The starting design is a 76-residue minibinder with three helices, two of which lie against its target, a bacterial protein-L-isoaspartate O-methyltransferase.

Target sequence: MRSIDPHEKLLDQIAAEARATAHLTERARFSPQVMAAMRAVSRDAFVPPEARSLAYDDRPLAIGCGQTISQPFIVALMTDLLDLQPGDRVLEVGTGSGYQTAVLAQLAADVCSIEVVPALAQRAATVLADQGCGSVALRVGDGGKGWPERAPFDAIIVTAAAPVVPPALVEQLAPGGRLVIPVGAASGDQVLRLITRGSDGAVQERDVLSVAFVPLVPGRPPEKDRDGA

Starting binder sequence: DDDSDREYFKEIERIFKEIIRKFKEQGNTDKKEFFKEMEKQVEEFAKKNGVDDELFESLSIYMRILFNRFVFYFLR

This is the structural model for those sequences.
Amino acid sequence: MRSIDPHEKLLDQIAAEARATAHLTERARFSPQVMAAMRAVSRDAFVPPEARSLAYDDRPLAIGCGQTISQPFIVALMTDLLDLQPGDRVLEVGTGSGYQTAVLAQLAADVCSIEVVPALAQRAATVLADQGCGSVALRVGDGGKGWPERAPFDAIIVTAAAPVVPPALVEQLAPGGRLVIPVGAASGDQVLRLITRGSDGAVQERDVLSVAFVPLVPGRPPEKDRDGA
Amino acid sequence: DDDSDREYFKEIERIFKEIIRKFKEQGNTDKKEFFKEMEKQVEEFAKKNGVDDELFESLSIYMRILFNRFVFYFLR
Repeated sequence: MRSIDPHEKLLDQIAAEARATAHLTERARFSPQVMAAMRAVSRDAFVPPEARSLAYDDRPLAIGCGQTISQPFIVALMTDLLDLQPGDRVLEVGTGSGYQTAVLAQLAADVCSIEVVPALAQRAATVLADQGCGSVALRVGDGGKGWPERAPFDAIIVTAAAPVVPPALVEQLAPGGRLVIPVGAASGDQVLRLITRGSDGAVQERDVLSVAFVPLVPGRPPEKDRDGA
Repeated sequence: DDDSDREYFKEIERIFKEIIRKFKEQGNTDKKEFFKEMEKQVEEFAKKNGVDDELFESLSIYMRILFNRFVFYFLR
């Protein structure tokens, strides 16, 4: 536990950031299980070689194909908001690097992940297998449709900004389930939204804090890659 | 008084976004200058609102979270 170990320093920083943002997140301390998952996953394995010296900085990094590996604080927060149990079935929309996927796999045995970019999905599958997470169910496809064949999900996490919450994802939540999703326009304000489905089927929403995720262009044919951003 | 404190955090978000807007208009991508402006604005906000030391530290940490998150997209 040396203060100069960048991984351990990052974990201490995340704990301090949780306390500092509790007025927005209502989470003064992320669960010990989430923090243990963040400790167990080697983030440097999920970044390109040229970015490895920055892997434990608390910021997003480019991973190619217009995508990023998310800021570690945001990964920890979004994971904590799901309130995962080991028996939960979890859907991740936006596999990306596979880092968030690996964190989820430390907390739940049944992780399903969808990535729209085939090259990213293939790279993530390789890294996840190398990291002992090869049992994750990985699919190339439109994550906004969810994964009906595996529904319902106890938890759904979306790692790209949508202009509106996709109805399919809400429909695929189990009773008591949670959905964590960035909502907002590509060039506008985005907010991290927590959606919970009660035992009675009622849906509740809470906006947590301001975020900036890689966006999808809403309601139009997919645009070509805009040079990695 | 959690509602008042929550509003301070939201105001910090607004201040941060205004700094981004100004730097973009000026074509200014200097991260060091951006960070100094952020620190100045948080200090001024805290003094204006009579924020105690603990809340000031929390607002400062939140501003750094925002900086670390948005610098990737703004100052590339």

The binder's first helix reaches target H23 and L24 at one end and target D189 and S210 toward the other. Its third helix covers more ground, from target E17 and A20 across F73 and I74 to P60 and A212. All structures here are computed, and every verdict on binding is a prediction drawn from scoring a modeled interface, with nothing measured. Each design alters the best one so far, called the parent.

What happens with K17Q, which replaces a first-helix lysine that forms a salt bridge with target D189? The design is expected to be a weaker binder and is set aside. Glutamine still touches D189 but has no charge to pair with it, which may explain the loss.

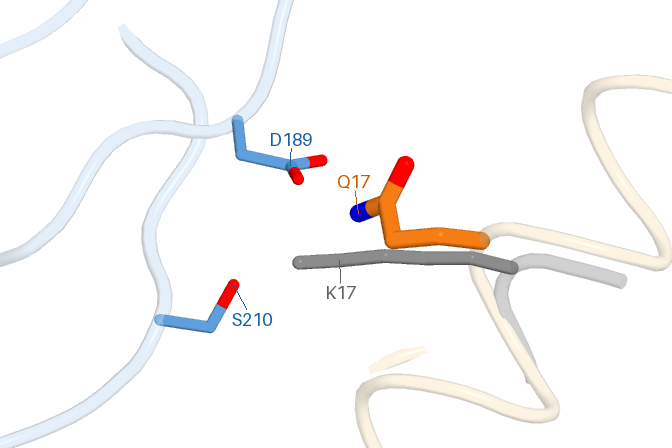
K17Q beside target D189 and S210, with the old side chain gray, the new one orange and target residues blue. Here and below, any dashes link polar atoms that lie close in one sampled model; only those that persist from model to model count as bonds in the text.

How does K17A fare, trimming that same partner of target D189 to a methyl group? It too comes out behind in the prediction. Alanine makes no lasting target contact, so both replacements seem to surrender the salt bridge without offering enough in return.

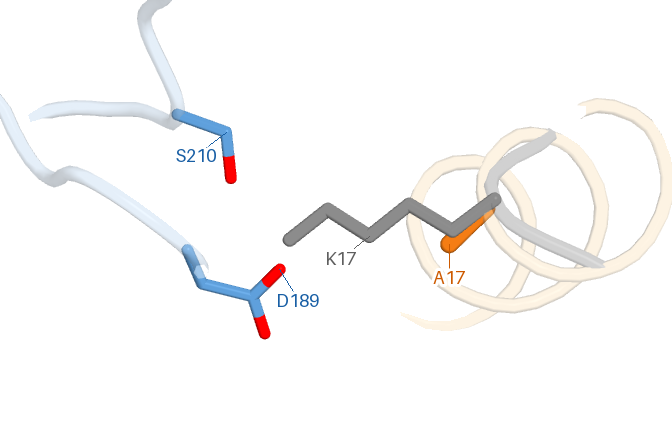
K17A with target D189 and S210.

Binder F9 rests against target A20, H23 and L24. What does F9L do there? It comes out ahead in the prediction and becomes the parent. Leucine keeps H23 and L24 but leaves A20. Meanwhile binder D5 gains a hydrogen bond to H23, binder R6 settles against H23, and binder K10 reaches L24. The smaller hydrophobic side chain may let the first helix sit more snugly.

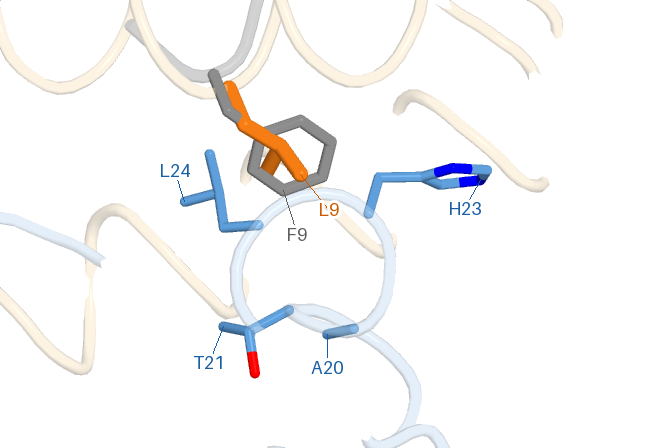
F9L among target A20, T21, H23 and L24.

What about R6L, where the binder's arginine touches target H23 and hydrogen-bonds to its backbone, while lying near the like-charged target R206? The design is far inferior by the score. Leucine touches target H23 and L24, but its side chain cannot hydrogen-bond, and binder L9 loses H23. That bond probably matters more than the nearby repulsion.

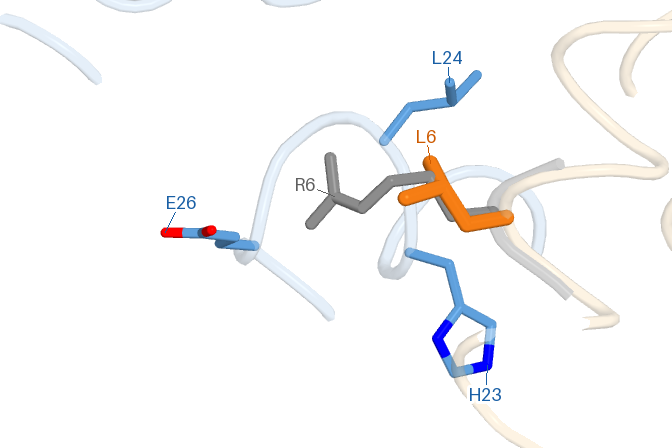
R6L near target H23, L24 and E26.

How does the first helix take D5E+K10R+E13A? In the parent, D5 hydrogen-bonds to target H23, K10 touches target L24, and E13 hydrogen-bonds to target S210. This design is expected to be a much weaker binder, and it cannot be placed reliably on the target. Disturbed hydrogen bonds are a plausible cause, though no single replacement can be blamed.

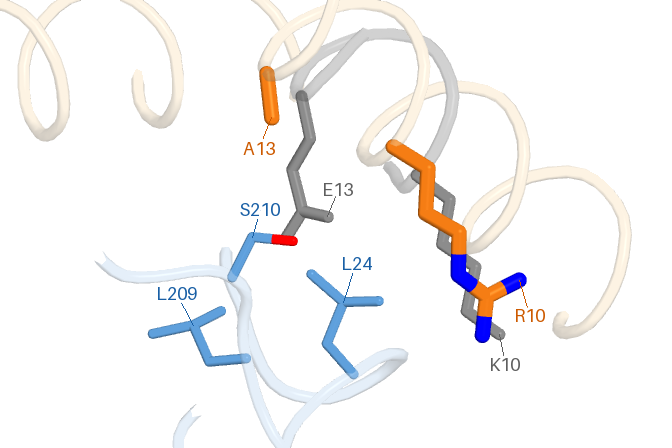
E13A and K10R with target L24, L209 and S210.

On the binder's third helix, I61 lies against target E17 and A20. What follows from I61W? The design falls far behind in the prediction, with no dependable docked arrangement. Tryptophan's double ring may be too bulky for the space between these helices.

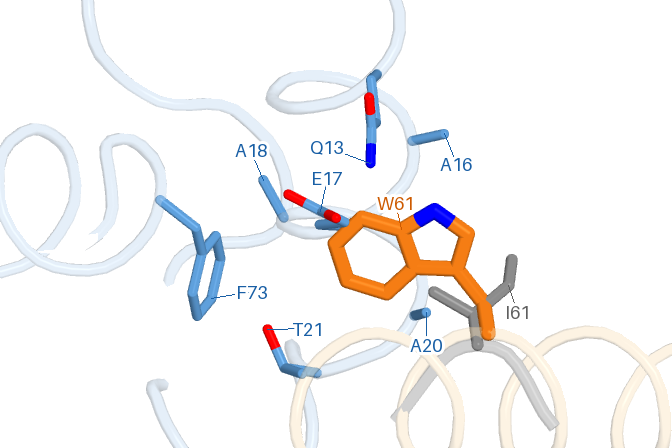
I61W laid onto the parent's pose, with target residues including A16, E17, A20 and T21.

And R6I, which puts a branched side chain in place of the arginine bonded to the backbone of target H23? It is far inferior by the score, and its position on the target is uncertain. Two hydrophobic replacements have now fared poorly here, suggesting a need for arginine's long, polar reach.

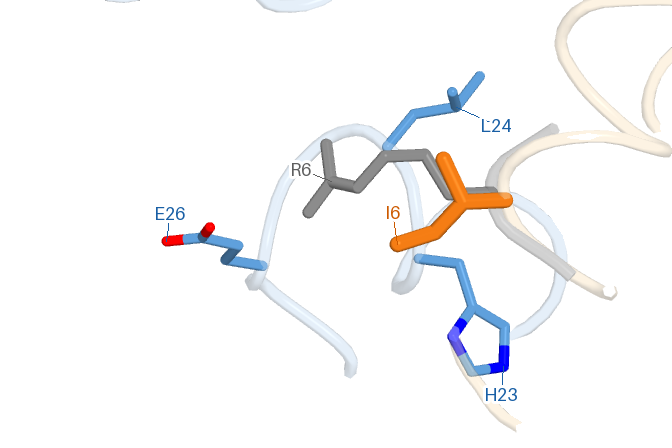
R6I near target H23, L24 and E26.

Binder N68, on the third helix, hydrogen-bonds to the backbone of target D58. What does N68E bring? The design is expected to be a much stronger binder and becomes the parent, carrying F9L with it. Glutamate trades that bond for contact with target R59, whose positive charge likely suits it. Elsewhere, binder R6 is no longer close to target R206, and binder Y62 loses a contact with target L209.

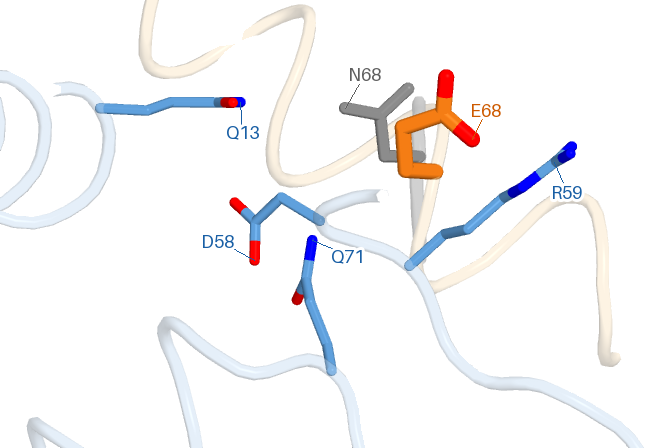
N68E with target Q13, D58, R59 and Q71.

What comes of Y62E+I65K+R69V along the third helix? Y62 touches target T21 and L24, I65 touches target E17 and F73, and R69 meets target I74, V211 and F213 while bonding to the backbone of A212. The design lands far behind in the prediction and has no trustworthy placement. Adding charges to a largely nonpolar face while shortening residue 69 probably spoils the fit, but the effects cannot be separated.

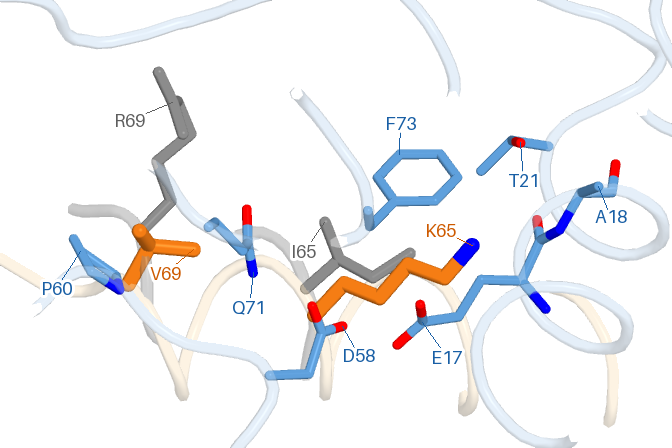
R69V and I65K laid onto the parent's pose, with target residues including E17, Q71 and F73.

Does one hydroxyl matter in F70Y, where the binder's ring lies along target S210, V211 and A212? The prediction is about level, so the parent stays. Tyrosine exchanges those contacts for a hydrogen bond to S210, while binder E13 and K17 each lose one to that serine and binder Y73 gains target P60. The gains and losses appear to cancel.

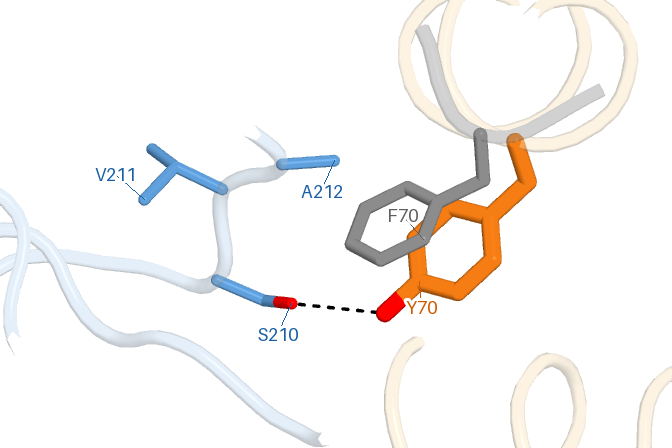
F70Y beside target S210, V211 and A212.

What if S58A removes a hydroxyl from the binder serine facing target A20? The score is essentially unchanged, and serine is retained. Alanine touches A20 as well, so the hydroxyl seems to contribute little.

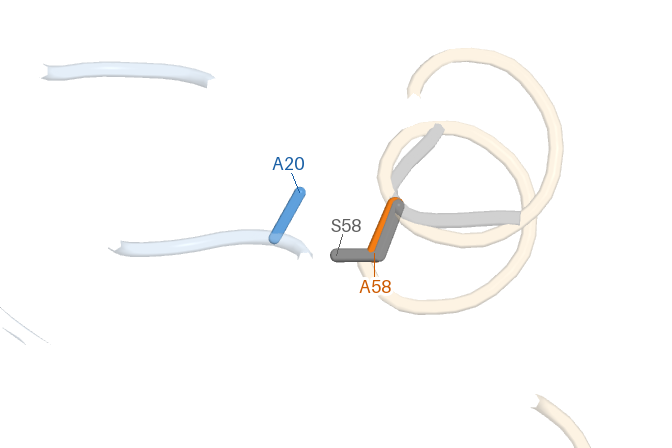
S58A facing target A20.

How does D5Y+I65F+F72A turn out? Binder D5 bonds to target H23, I65 meets target E17 and F73, and F72 nestles among target P60, L61, A62 and T68. A much weaker binder is expected, and the model finds no convincing way to seat it. Crowding by the new rings or removal of the F72 ring could each be responsible.

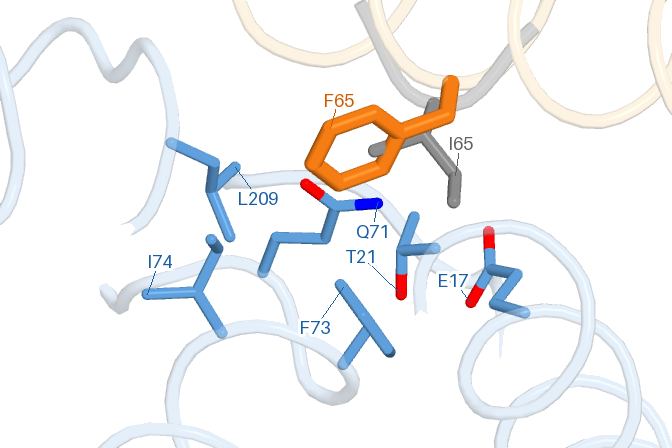
I65F with target residues including E17, Q71, F73 and I74.

What is the effect of K17F+E25A+R69Q? Binder K17 pairs with target D189 and bonds to S210, E25 has no regular target partner, and R69 touches target I74, V211 and F213 and bonds to the A212 backbone. The design is superior by the score, and all three replacements pass into the new parent. F17 lies against S210, perhaps offsetting the lost salt bridge. Q69 keeps the arginine's contacts except F213, and binder Y73 gains target V214. This comparison alone cannot assign the credit.

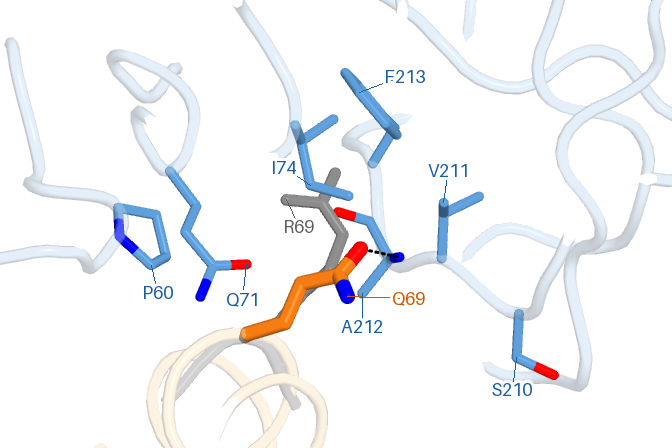
R69Q with target residues including I74, V211, A212 and F213.

Does D1S make a difference at the binder's tip, where aspartate has no stable contact with the target? The prediction hardly moves, and the parent stands. Serine finds no partner either, as fits a position outside the interface.

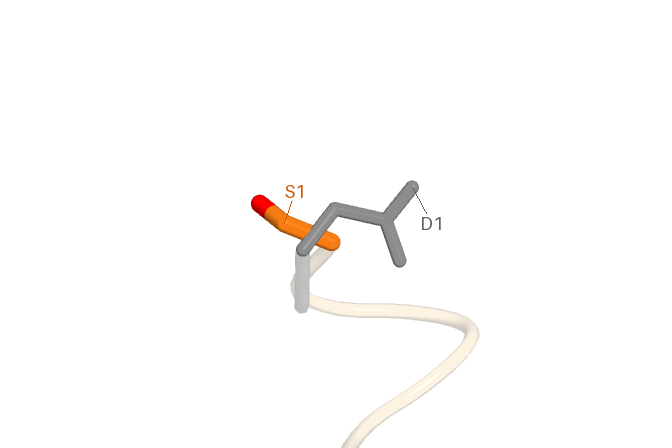
D1S, with no target residue near enough to draw.

What does the reversal Q69R show, given that the binder's glutamine touches target I74 and V211 and bonds to the A212 backbone? It comes out behind in the prediction. Arginine keeps I74 and V211 but bonds instead to target Q71 and the S210 backbone, and binder Y73 loses target V214. Glutamine is therefore preferred in this parent, perhaps because its shorter chain fits more easily beside A212.

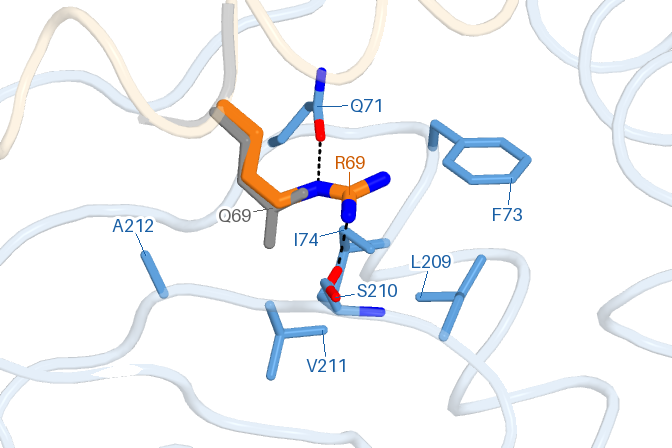
Q69R with target residues including Q71, I74, S210 and A212.

How about F35K, at a second-helix position that does not engage the target? The design roughly ties with the parent by the score and is not adopted. Lysine also stays clear of the target, so the contacts say nothing about any effect on the binder's own fold.

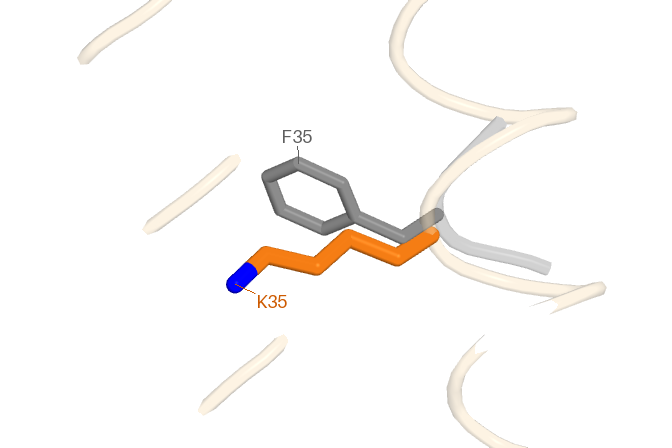
F35K, with no target residue close enough to appear.

Where does D5A+Y62H+Y73I land? Binder D5 bonds to target H23, Y62 touches target T21 and L24, and Y73 spans target A212 and V214. The design is inferior by the score. A5 touches H23 without the hydrogen bond, H62 keeps both neighbors, and I73 reaches only A212. Either lost interaction, or the smaller ring at 62, might account for the drop.

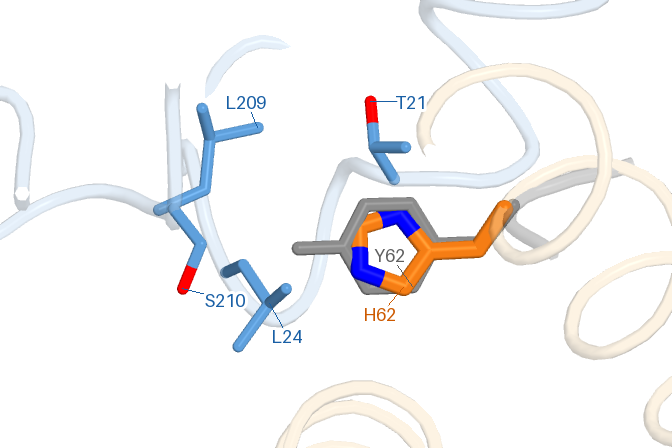
Y62H with target T21, L24, L209 and S210.

And what of Y73M alone, replacing the binder ring that spans target A212 and V214? It comes out about even in the prediction, and tyrosine stays. Methionine touches only A212, which suggests that the V214 contact is not essential.

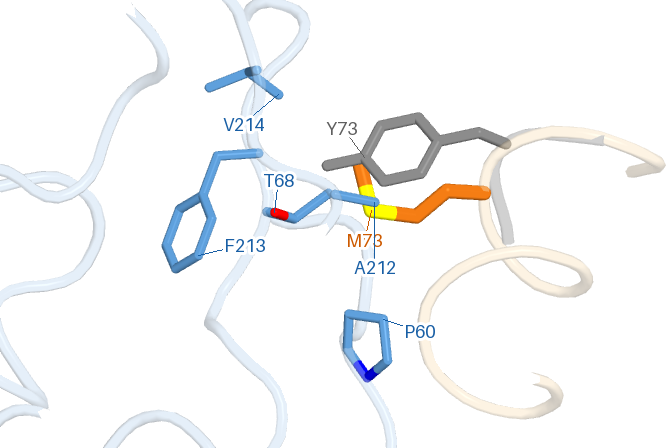
Y73M with target P60, T68, A212, F213 and V214.

The best design overall is F9L+K17F+E25A+N68E+R69Q, which is expected to be a much stronger binder than the start. Its interface is modeled with confidence and includes a salt bridge between binder E68 and target R59.

Final binder sequence: DDDSDREYLKEIERIFFEIIRKFKAQGNTDKKEFFKEMEKQVEEFAKKNGVDDELFESLSIYMRILFEQFVFYFLR

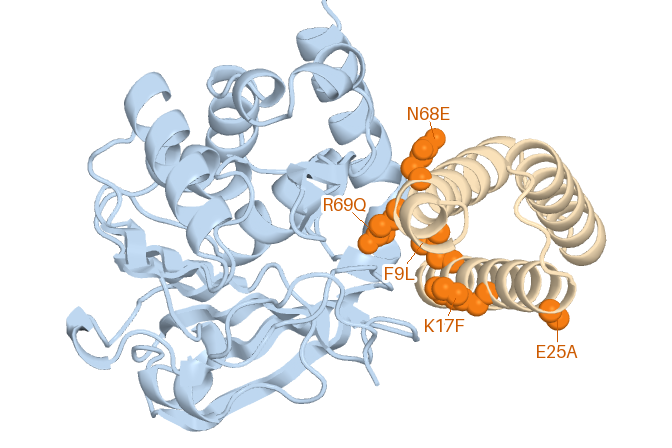
The final complex, with the target pale blue, the binder pale orange and side chains that differ from the start as orange spheres.

Against this target, the predictions favor a largely hydrophobic third helix with well-placed polar partners. The clearest gain comes from glutamate at binder position 68, facing target R59, while glutamine at 69 suits the target's A212 backbone. Binder I61, Y62, I65, F70 and F72 supply the nonpolar surface, although 62, 65 and 72 are tested only in combinations. Alanine at 58, tyrosine at 70 and methionine at 73 are tolerated without benefit.

On the first helix, the predictions favor leucine at 9 and arginine at 6 beside target H23 and L24, with less direct support for keeping the hydrogen bonds of binder D5 and E13. At 17, lysine does better than glutamine or alanine, and phenylalanine is supported only as part of a combination. The changes they discourage are aliphatic side chains at 6, tryptophan at 61, and combined replacements that add charge to the third helix's hydrophobic face or sharply reshape it.